# Fitting an antibody to a bacterial DUF11 domain-containing protein

The site on this bacterial DUF11 domain-containing protein posed a problem of mixed chemistry. An arginine lay among acidic residues, threonines, leucines and tyrosines, and an antibody Fv had to complement both charged and nonpolar groups while satisfying exposed loop backbone. All structures and effects on binding described here came from computation, not experiment.

Target: MASGKLGTADLVATTLTTIYTVPALKVASYSISVCNRTNASIALRLAESVDATPGLSEYIEYDMSIPANGVLERTGRVLDAGKLIVAYASATGISININGYEE

Starting antibody: VH: QVQLVQSGAEVKKPGSSVKVSCKASGGTFNDFYISWVRQAPGQGLEWMGGIEAKFGTANYAQKFQGRVTITADESSAYMELSSLRSEDTAVYYCATNDPEKSRHTMFYWGQGTLVTVSS VL: DIQMTQSPSTLSASVGDRVTITCRASQNLLGALAWYQQKPGKAPNLLIYKASRLHTGVPSRFSGSGSGTEFTLTISSLQPDDLATYYCQQLLSGFTFGQGTKVEVK

A model of the two together, with the target as the first chain:
Amino acid sequence: MASGKLGTADLVATTLTTIYTVPALKVASYSISVCNRTNASIALRLAESVDATPGLSEYIEYDMSIPANGVLERTGRVLDAGKLIVAYASATGISININGYEE
Amino acid sequence: QVQLVQSGAEVKKPGSSVKVSCKASGGTFNDFYISWVRQAPGQGLEWMGGIEAKFGTANYAQKFQGRVTITADESSAYMELSSLRSEDTAVYYCATNDPEKSRHTMFYWGQGTLVTVSS
Amino acid sequence: DIQMTQSPSTLSASVGDRVTITCRASQNLLGALAWYQQKPGKAPNLLIYKASRLHTGVPSRFSGSGSGTEFTLTISSLQPDDLATYYCQQLLSGFTFGQGTKVEVK
Repeated sequence: MASGKLGTADLVATTLTTIYTVPALKVASYSISVCNRTNASIALRLAESVDATPGLSEYIEYDMSIPANGVLERTGRVLDAGKLIVAYASATGISININGYEE
Repeated sequence: QVQLVQSGAEVKKPGSSVKVSCKASGGTFNDFYISWVRQAPGQGLEWMGGIEAKFGTANYAQKFQGRVTITADESSAYMELSSLRSEDTAVYYCATNDPEKSRHTMFYWGQGTLVTVSS
Repeated sequence: DIQMTQSPSTLSASVGDRVTITCRASQNLLGALAWYQQKPGKAPNLLIYKASRLHTGVPSRFSGSGSGTEFTLTISSLQPDDLATYYCQQLLSGFTFGQGTKVEVK
């Protein structure tokens, strides 16, 4: 059973990245924290998906503009076993952290 | 209905370049990821690279890095292969995803473009 | 690159037979696996995406299963129209294909 930090990434520009996969037989309750470390706005995509290749209906953020030195927080998220949190950024400089509980 | 129409067959000499076009109709072009796949005679399928139409960002298979350039405009994608060799003789396909279902899986395929490199 | 190994390379079967084709990846694909059918002289056609989801219009005798590093395409009752070469493809990174499985009729 993991609690606390469930996943972390420094996104590579234009690269679809799986941040976290919910373990078998678990349900995860979590928050997603995003930080833009740069002086330019960056477009962000976040998906809660069944695999590493999200379809449009699986996105919870799609090319959302994260302002220079800006942040985004998504709380109260719940995912079932085998589901993924997948992210994409238009440029380098985005930190993502997933915090929560698996039960 | 998404349709992909490719440019016609080409005959090229070794050392030259070829540029194959792929015109998309139907769907929302900016949501597409357009891939290029080739198939040498009697051989399997080989992914060469692809491009995200919205940002014009291309990704390449390691084997082709440095020889292939993939670009797009508002309704078409283009693949240019340089320094052609006889082993580049193949059918070249473009293919797109269905954005609603998958980011990269190749749902819709062009008819193919035969490129012959004669020595 | 993620290596994709498909087996068998060639398969002979009779109409009505259950056909199974296996694809193995060198690392966990996180569900990003597709199956294609290709008939001679034609472009490939998508059969299965996301390892197990049937593409629109594909006959229900086709099914996909597996996870992680091992995946299977099954044809429950082979038909004459199913004589083709089948390819798996990983869509995680580098998007490599398996080498193909040619299905022939006895």

Residues are numbered sequentially along each chain, not by an antibody convention. Each variant was made from, and compared with, the best design so far, called the working design.

## 1. Heavy-chain R103A

R103, in CDR-H3, packed against target L16 and T53 and made backbone hydrogen bonds with T53 and P54. Its positive charge lay near target R45.

With alanine, predicted affinity was far higher, and this became the working design. A103 kept the backbone bonds and T53 packing, although the L16 contact and heavy-chain S102's hydrogen bond to T53 were lost. Relief of repulsion or crowding near R45 probably outweighed those losses.

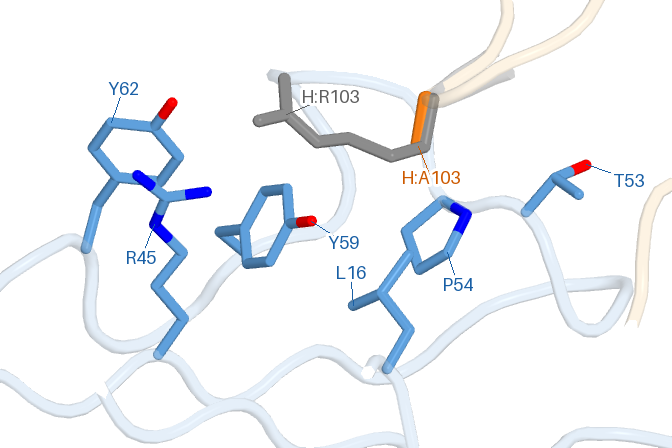
Heavy-chain R103A, with the old side chain in gray, the new in orange, and target residues including L16, R45, T53 and P54 in blue. These views use one predicted model apiece and draw its polar contacts as dashes; a bond that most other predictions lack is treated as absent in the text.

## 2. Heavy-chain F32Y

F32, in CDR-H1, had no consistent contact with the target. Computed binding was essentially unchanged with tyrosine, so phenylalanine stayed. Y32 also made no lasting contact, suggesting that its hydroxyl had no target partner within reach.

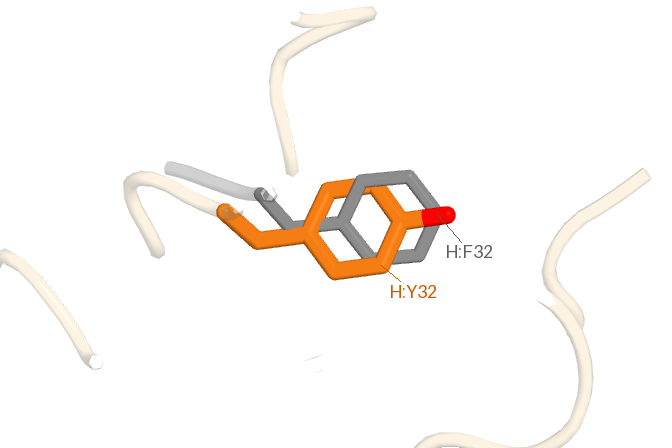
Heavy-chain F32Y, with no target residue near enough to draw.

## 3. Heavy-chain N30S

N30, also in CDR-H1, likewise stood clear of the target. The serine variant was about as good a predicted binder and was not kept. S30 remained out of contact, so this exchange of small polar residues probably went unnoticed at the interface.

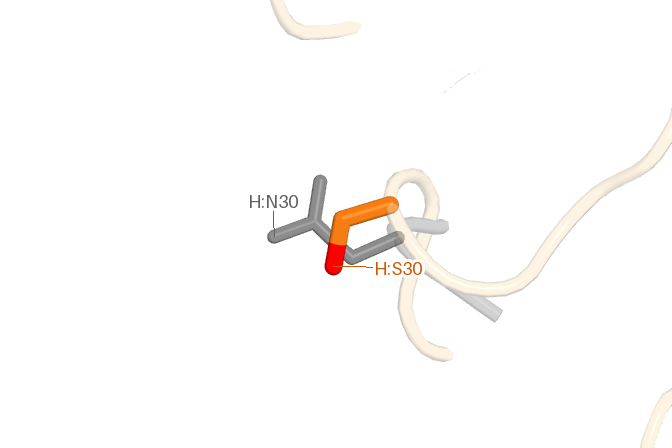
Heavy-chain N30S, with no target residue in close range.

## 4. Heavy-chain F55W

F55, in CDR-H2, rested against target D63 and Y88. Tryptophan made a better predicted binder and joined A103 in the working design.

W55 retained both contacts, reached target A43, R45, A89 and S90, and hydrogen-bonded to D63. Heavy-chain T57 and N59 also gained hydrogen bonds to target T14. The indole probably suited this patch because it offered a broader face and an NH donor, which phenylalanine lacks.

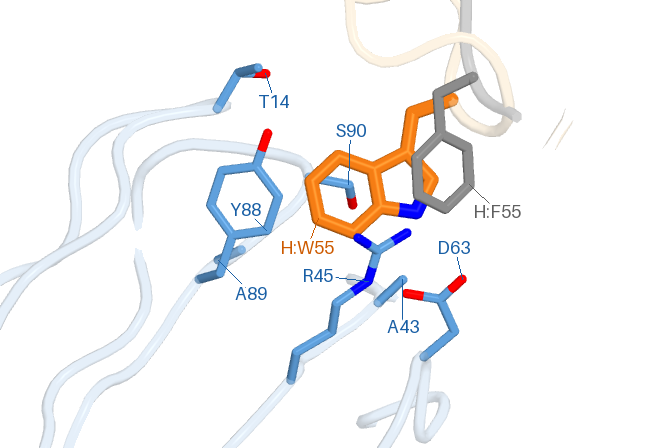
Heavy-chain F55W among target T14, A43, R45, D63, Y88, A89 and S90.

## 5. Heavy-chain K54T

K54 lay against target D63 and formed a salt bridge with it. Predicted affinity held about level with threonine, and lysine was retained.

T54 only grazed target R45 and D63, while heavy-chain D31 gained a hydrogen bond to target Y62. Either that bond compensated, or the salt bridge had contributed little, as is common for pairs exposed to water.

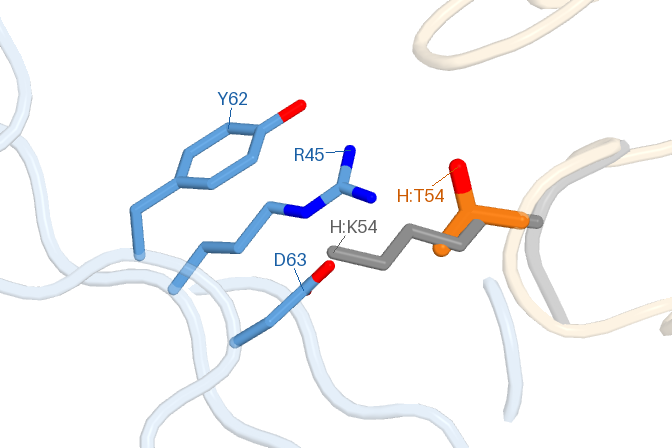
Heavy-chain K54T beside target R45, Y62 and D63.

## 6. Light-chain L91F

L91, in CDR-L3, brushed target T53. Computed binding went down sharply with phenylalanine, and leucine stayed. The variant could not be placed reliably on the target, leaving no contacts to interpret. The rigid ring may have needed more room than was available.

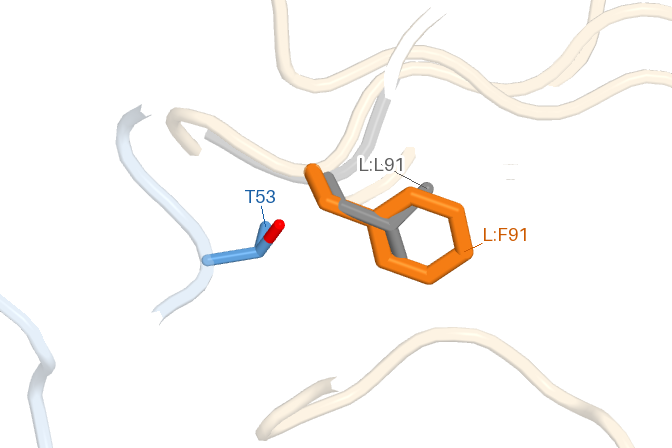
Light-chain L91F, overlaid on the working design's pose, near target T53.

## 7. Heavy-chain E52W

E52, in CDR-H2, formed a salt bridge with target R45 and both hydrogen-bonded to and packed against target Y88. The tryptophan variant was a far poorer predicted binder and was discarded.

W52 kept only the packing. Hydrogen bonds from heavy-chain T57 to target T14 and from light-chain K50 to the target T53 backbone also disappeared. A bulky, neutral ring apparently could not replace a carboxylate serving two polar partners.

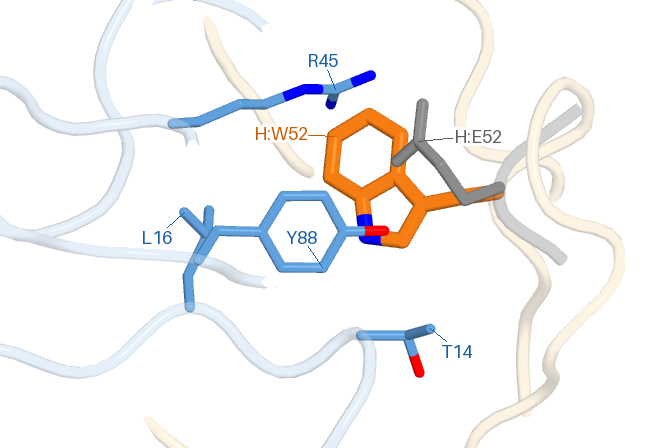
Heavy-chain E52W near target T14, L16, R45 and Y88.

## 8. Light-chain K50H

K50, in CDR-L2, made salt bridges with target D51 and E58, packed on D51 and hydrogen-bonded to the T53 backbone. Predicted affinity was much lower with histidine, so lysine remained.

No trustworthy binding arrangement emerged. Histidine is shorter and mostly uncharged at neutral pH, so it probably could not bridge the two acids.

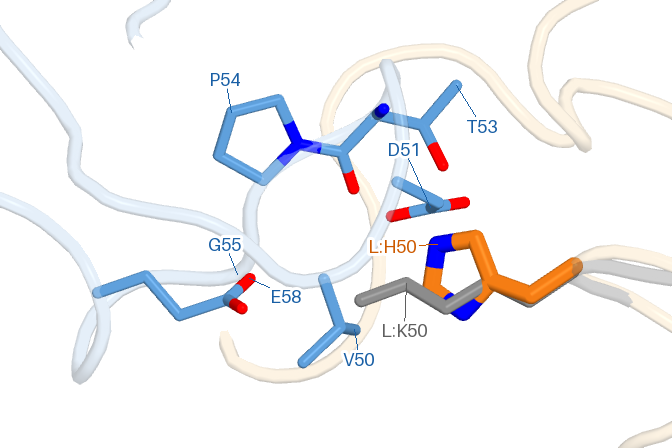
Light-chain K50H, overlaid on the working design's pose, with target D51, T53 and E58.

## 9. Heavy-chain A103Y

A103 touched target T53 and made backbone hydrogen bonds with T53 and P54. Tyrosine sent computed binding down steeply, and alanine was kept.

Y103 packed on target L16 and hydrogen-bonded to R45, but kept only the P54 backbone bond. Heavy-chain W55 lost its packing on target R45 and A89 and its bond to D63. Since both arginine and tyrosine trailed alanine, bulk seemed to be a liability here even without charge.

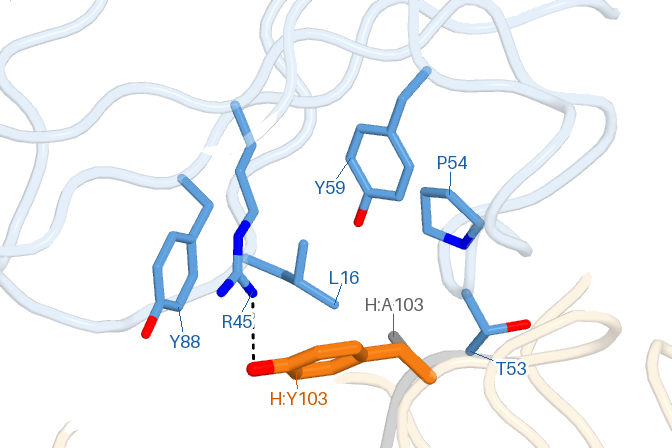
Heavy-chain A103Y among target L16, R45, T53 and P54.

## 10. Light-chain A32I

A32, in CDR-L1, lightly touched target D51, A52 and T53. Isoleucine gave a much poorer predicted binder and was not adopted. Its placement on the target was uncertain, but a branched side chain may have crowded this loop.

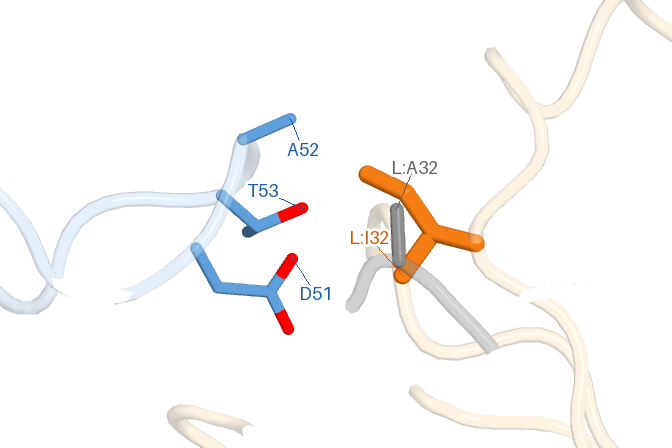
Light-chain A32I beside target D51, A52 and T53.

## 11. Light-chain G31F

G31 made only a glancing contact with target D51. With phenylalanine, predicted affinity was far lower, so glycine stayed. Again the modelled complex was too uncertain to supply an explanation. The ring might have clashed, or CDR-L1 might have depended on glycine's backbone freedom.

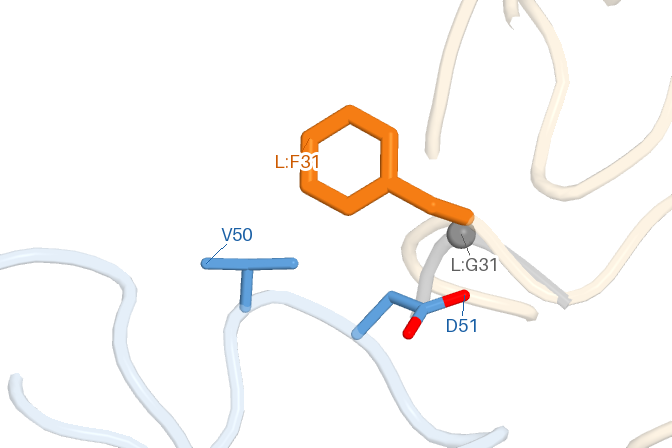
Light-chain G31F, overlaid on the working design's pose, near target V50 and D51.

## 12. Heavy-chain T57Y

T57, in CDR-H2, hydrogen-bonded to target T14. Computed binding went down with tyrosine, and threonine was retained.

Y57 packed on target T14 and S90 without that bond, while heavy-chain W55 lost its packing against target A43, R45 and Y88. The new ring probably gained its contacts at its neighbor's expense.

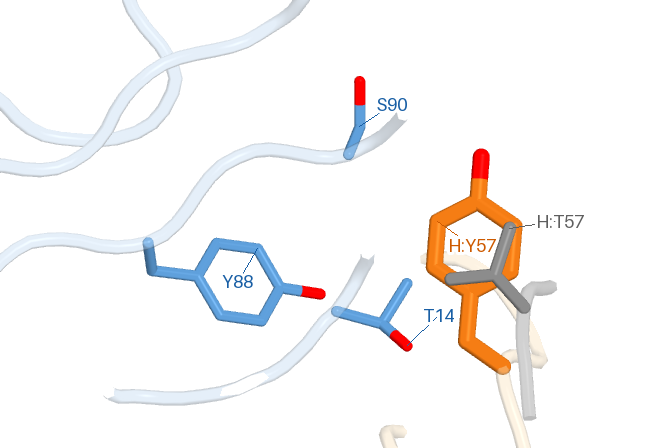
Heavy-chain T57Y with target T14, Y88 and S90.

## 13. Heavy-chain N59E

N59 hydrogen-bonded to the backbone of target T14. The glutamate variant was a poorer predicted binder and was set aside.

E59 made no persistent contact. Heavy-chain E52 lost its packing on target Y88, and heavy-chain W55 lost its R45 packing and D63 bond. Asparagine can donate a hydrogen bond whereas a carboxylate cannot, which may explain the difference.

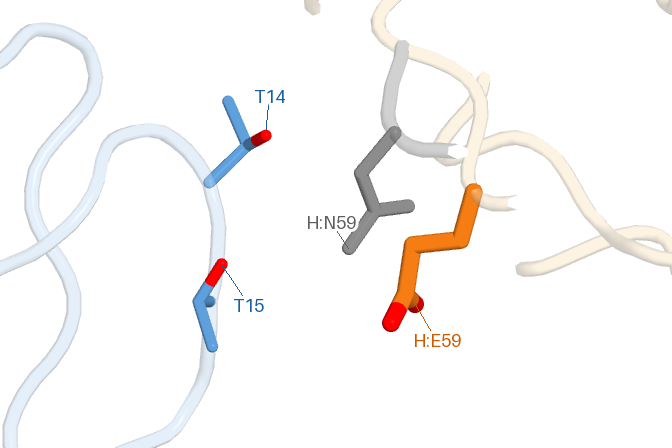
Heavy-chain N59E near target T14 and T15.

## 14. Heavy-chain E100M

E100, in CDR-H3, skimmed target G55 and L56. Predicted affinity was lower with methionine, so glutamate remained.

M100 packed on target L56 and S57, but heavy-chain W55 lost contact with target R45 and A89, and heavy-chain T57 lost its T14 bond. The added packing may have shifted the antibody enough to loosen CDR-H2.

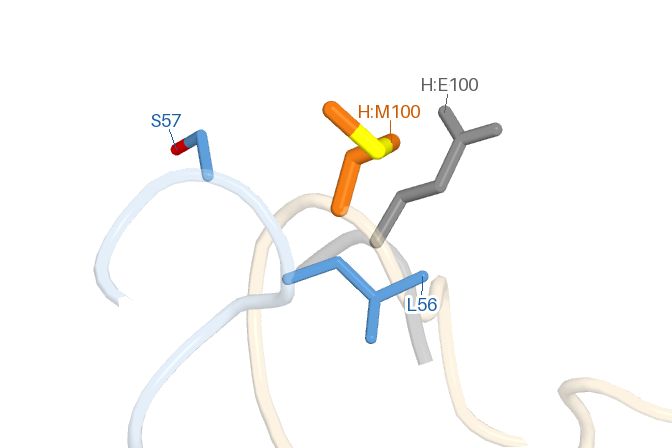
Heavy-chain E100M beside target L56 and S57.

## 15. Light-chain A32V

This variant put valine in place of A32, with its faint contacts to target D51, A52 and T53. Computed binding fell a long way, and alanine stayed.

V32 packed on target A52, but the antibody sat in a different orientation. Together with the isoleucine result, this suggested that even a modest branched side chain did not fit the original arrangement.

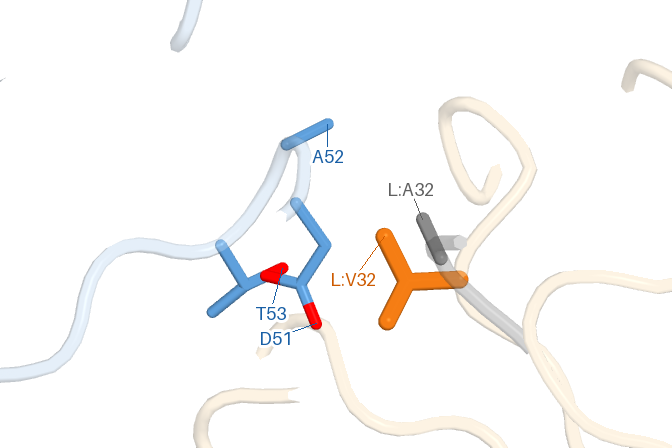
Light-chain A32V with target D51, A52 and T53.

## 16. Light-chain R53E

R53, in CDR-L2, made marginal contact with target V50. Glutamate produced a far poorer predicted binder and was not kept.

E53 had no stable target contact. Heavy-chain W55 lost packing on target R45 and A89, and heavy-chain T57 lost its T14 bond. The local contacts did not explain so large a drop, although longer-range repulsion from target D51 and E58 was plausible.

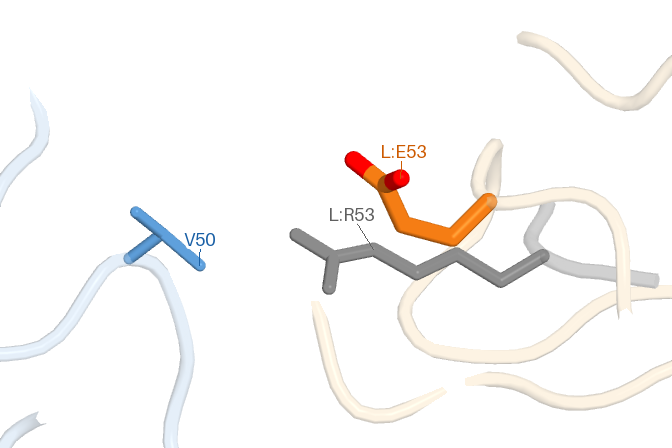
Light-chain R53E near target V50.

## The resulting design

The best design carried heavy-chain R103A+F55W. It was a far better predicted binder than the starting antibody, with a confidently modelled interface.

Final antibody: VH: QVQLVQSGAEVKKPGSSVKVSCKASGGTFNDFYISWVRQAPGQGLEWMGGIEAKWGTANYAQKFQGRVTITADESSAYMELSSLRSEDTAVYYCATNDPEKSAHTMFYWGQGTLVTVSS VL: DIQMTQSPSTLSASVGDRVTITCRASQNLLGALAWYQQKPGKAPNLLIYKASRLHTGVPSRFSGSGSGTEFTLTISSLQPDDLATYYCQQLLSGFTFGQGTKVEVK

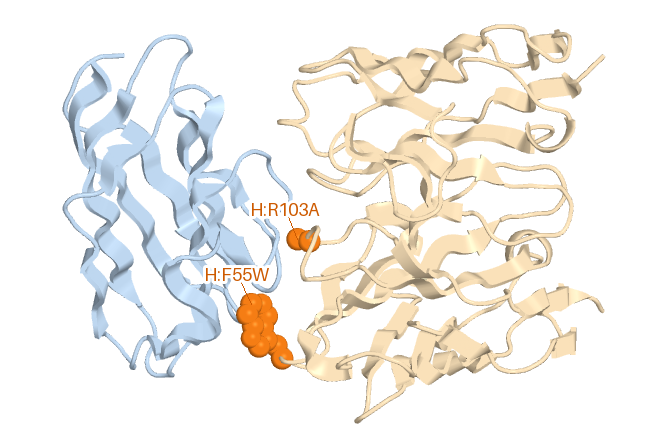
The final complex, with the target in pale blue, the antibody in pale orange and the mutated side chains as orange spheres.

## What this target wants

Around target R45, D63 and Y88, the predictions favored an acid at heavy-chain 52 and a broad, hydrogen-bonding aromatic at heavy-chain 55. Beside them, they favored compact polar residues, heavy-chain T57 and N59, for target T14. Heavy-chain 30, 32 and 54 tolerated the substitutions tried.

Along target residues 51 to 58, they favored lysine at light-chain 50 to pair with the two acids, and small residues at heavy-chain 103 and light-chain 31 and 32. Heavy-chain P99, S102 and H104 and light-chain L30 also contacted the target, but were never varied.

The predictions argued against extra bulk at those small positions or at light-chain 91, a new acid at light-chain 53 or heavy-chain 59, and added packing at heavy-chain 57 or 100 that came at the cost of W55's contacts.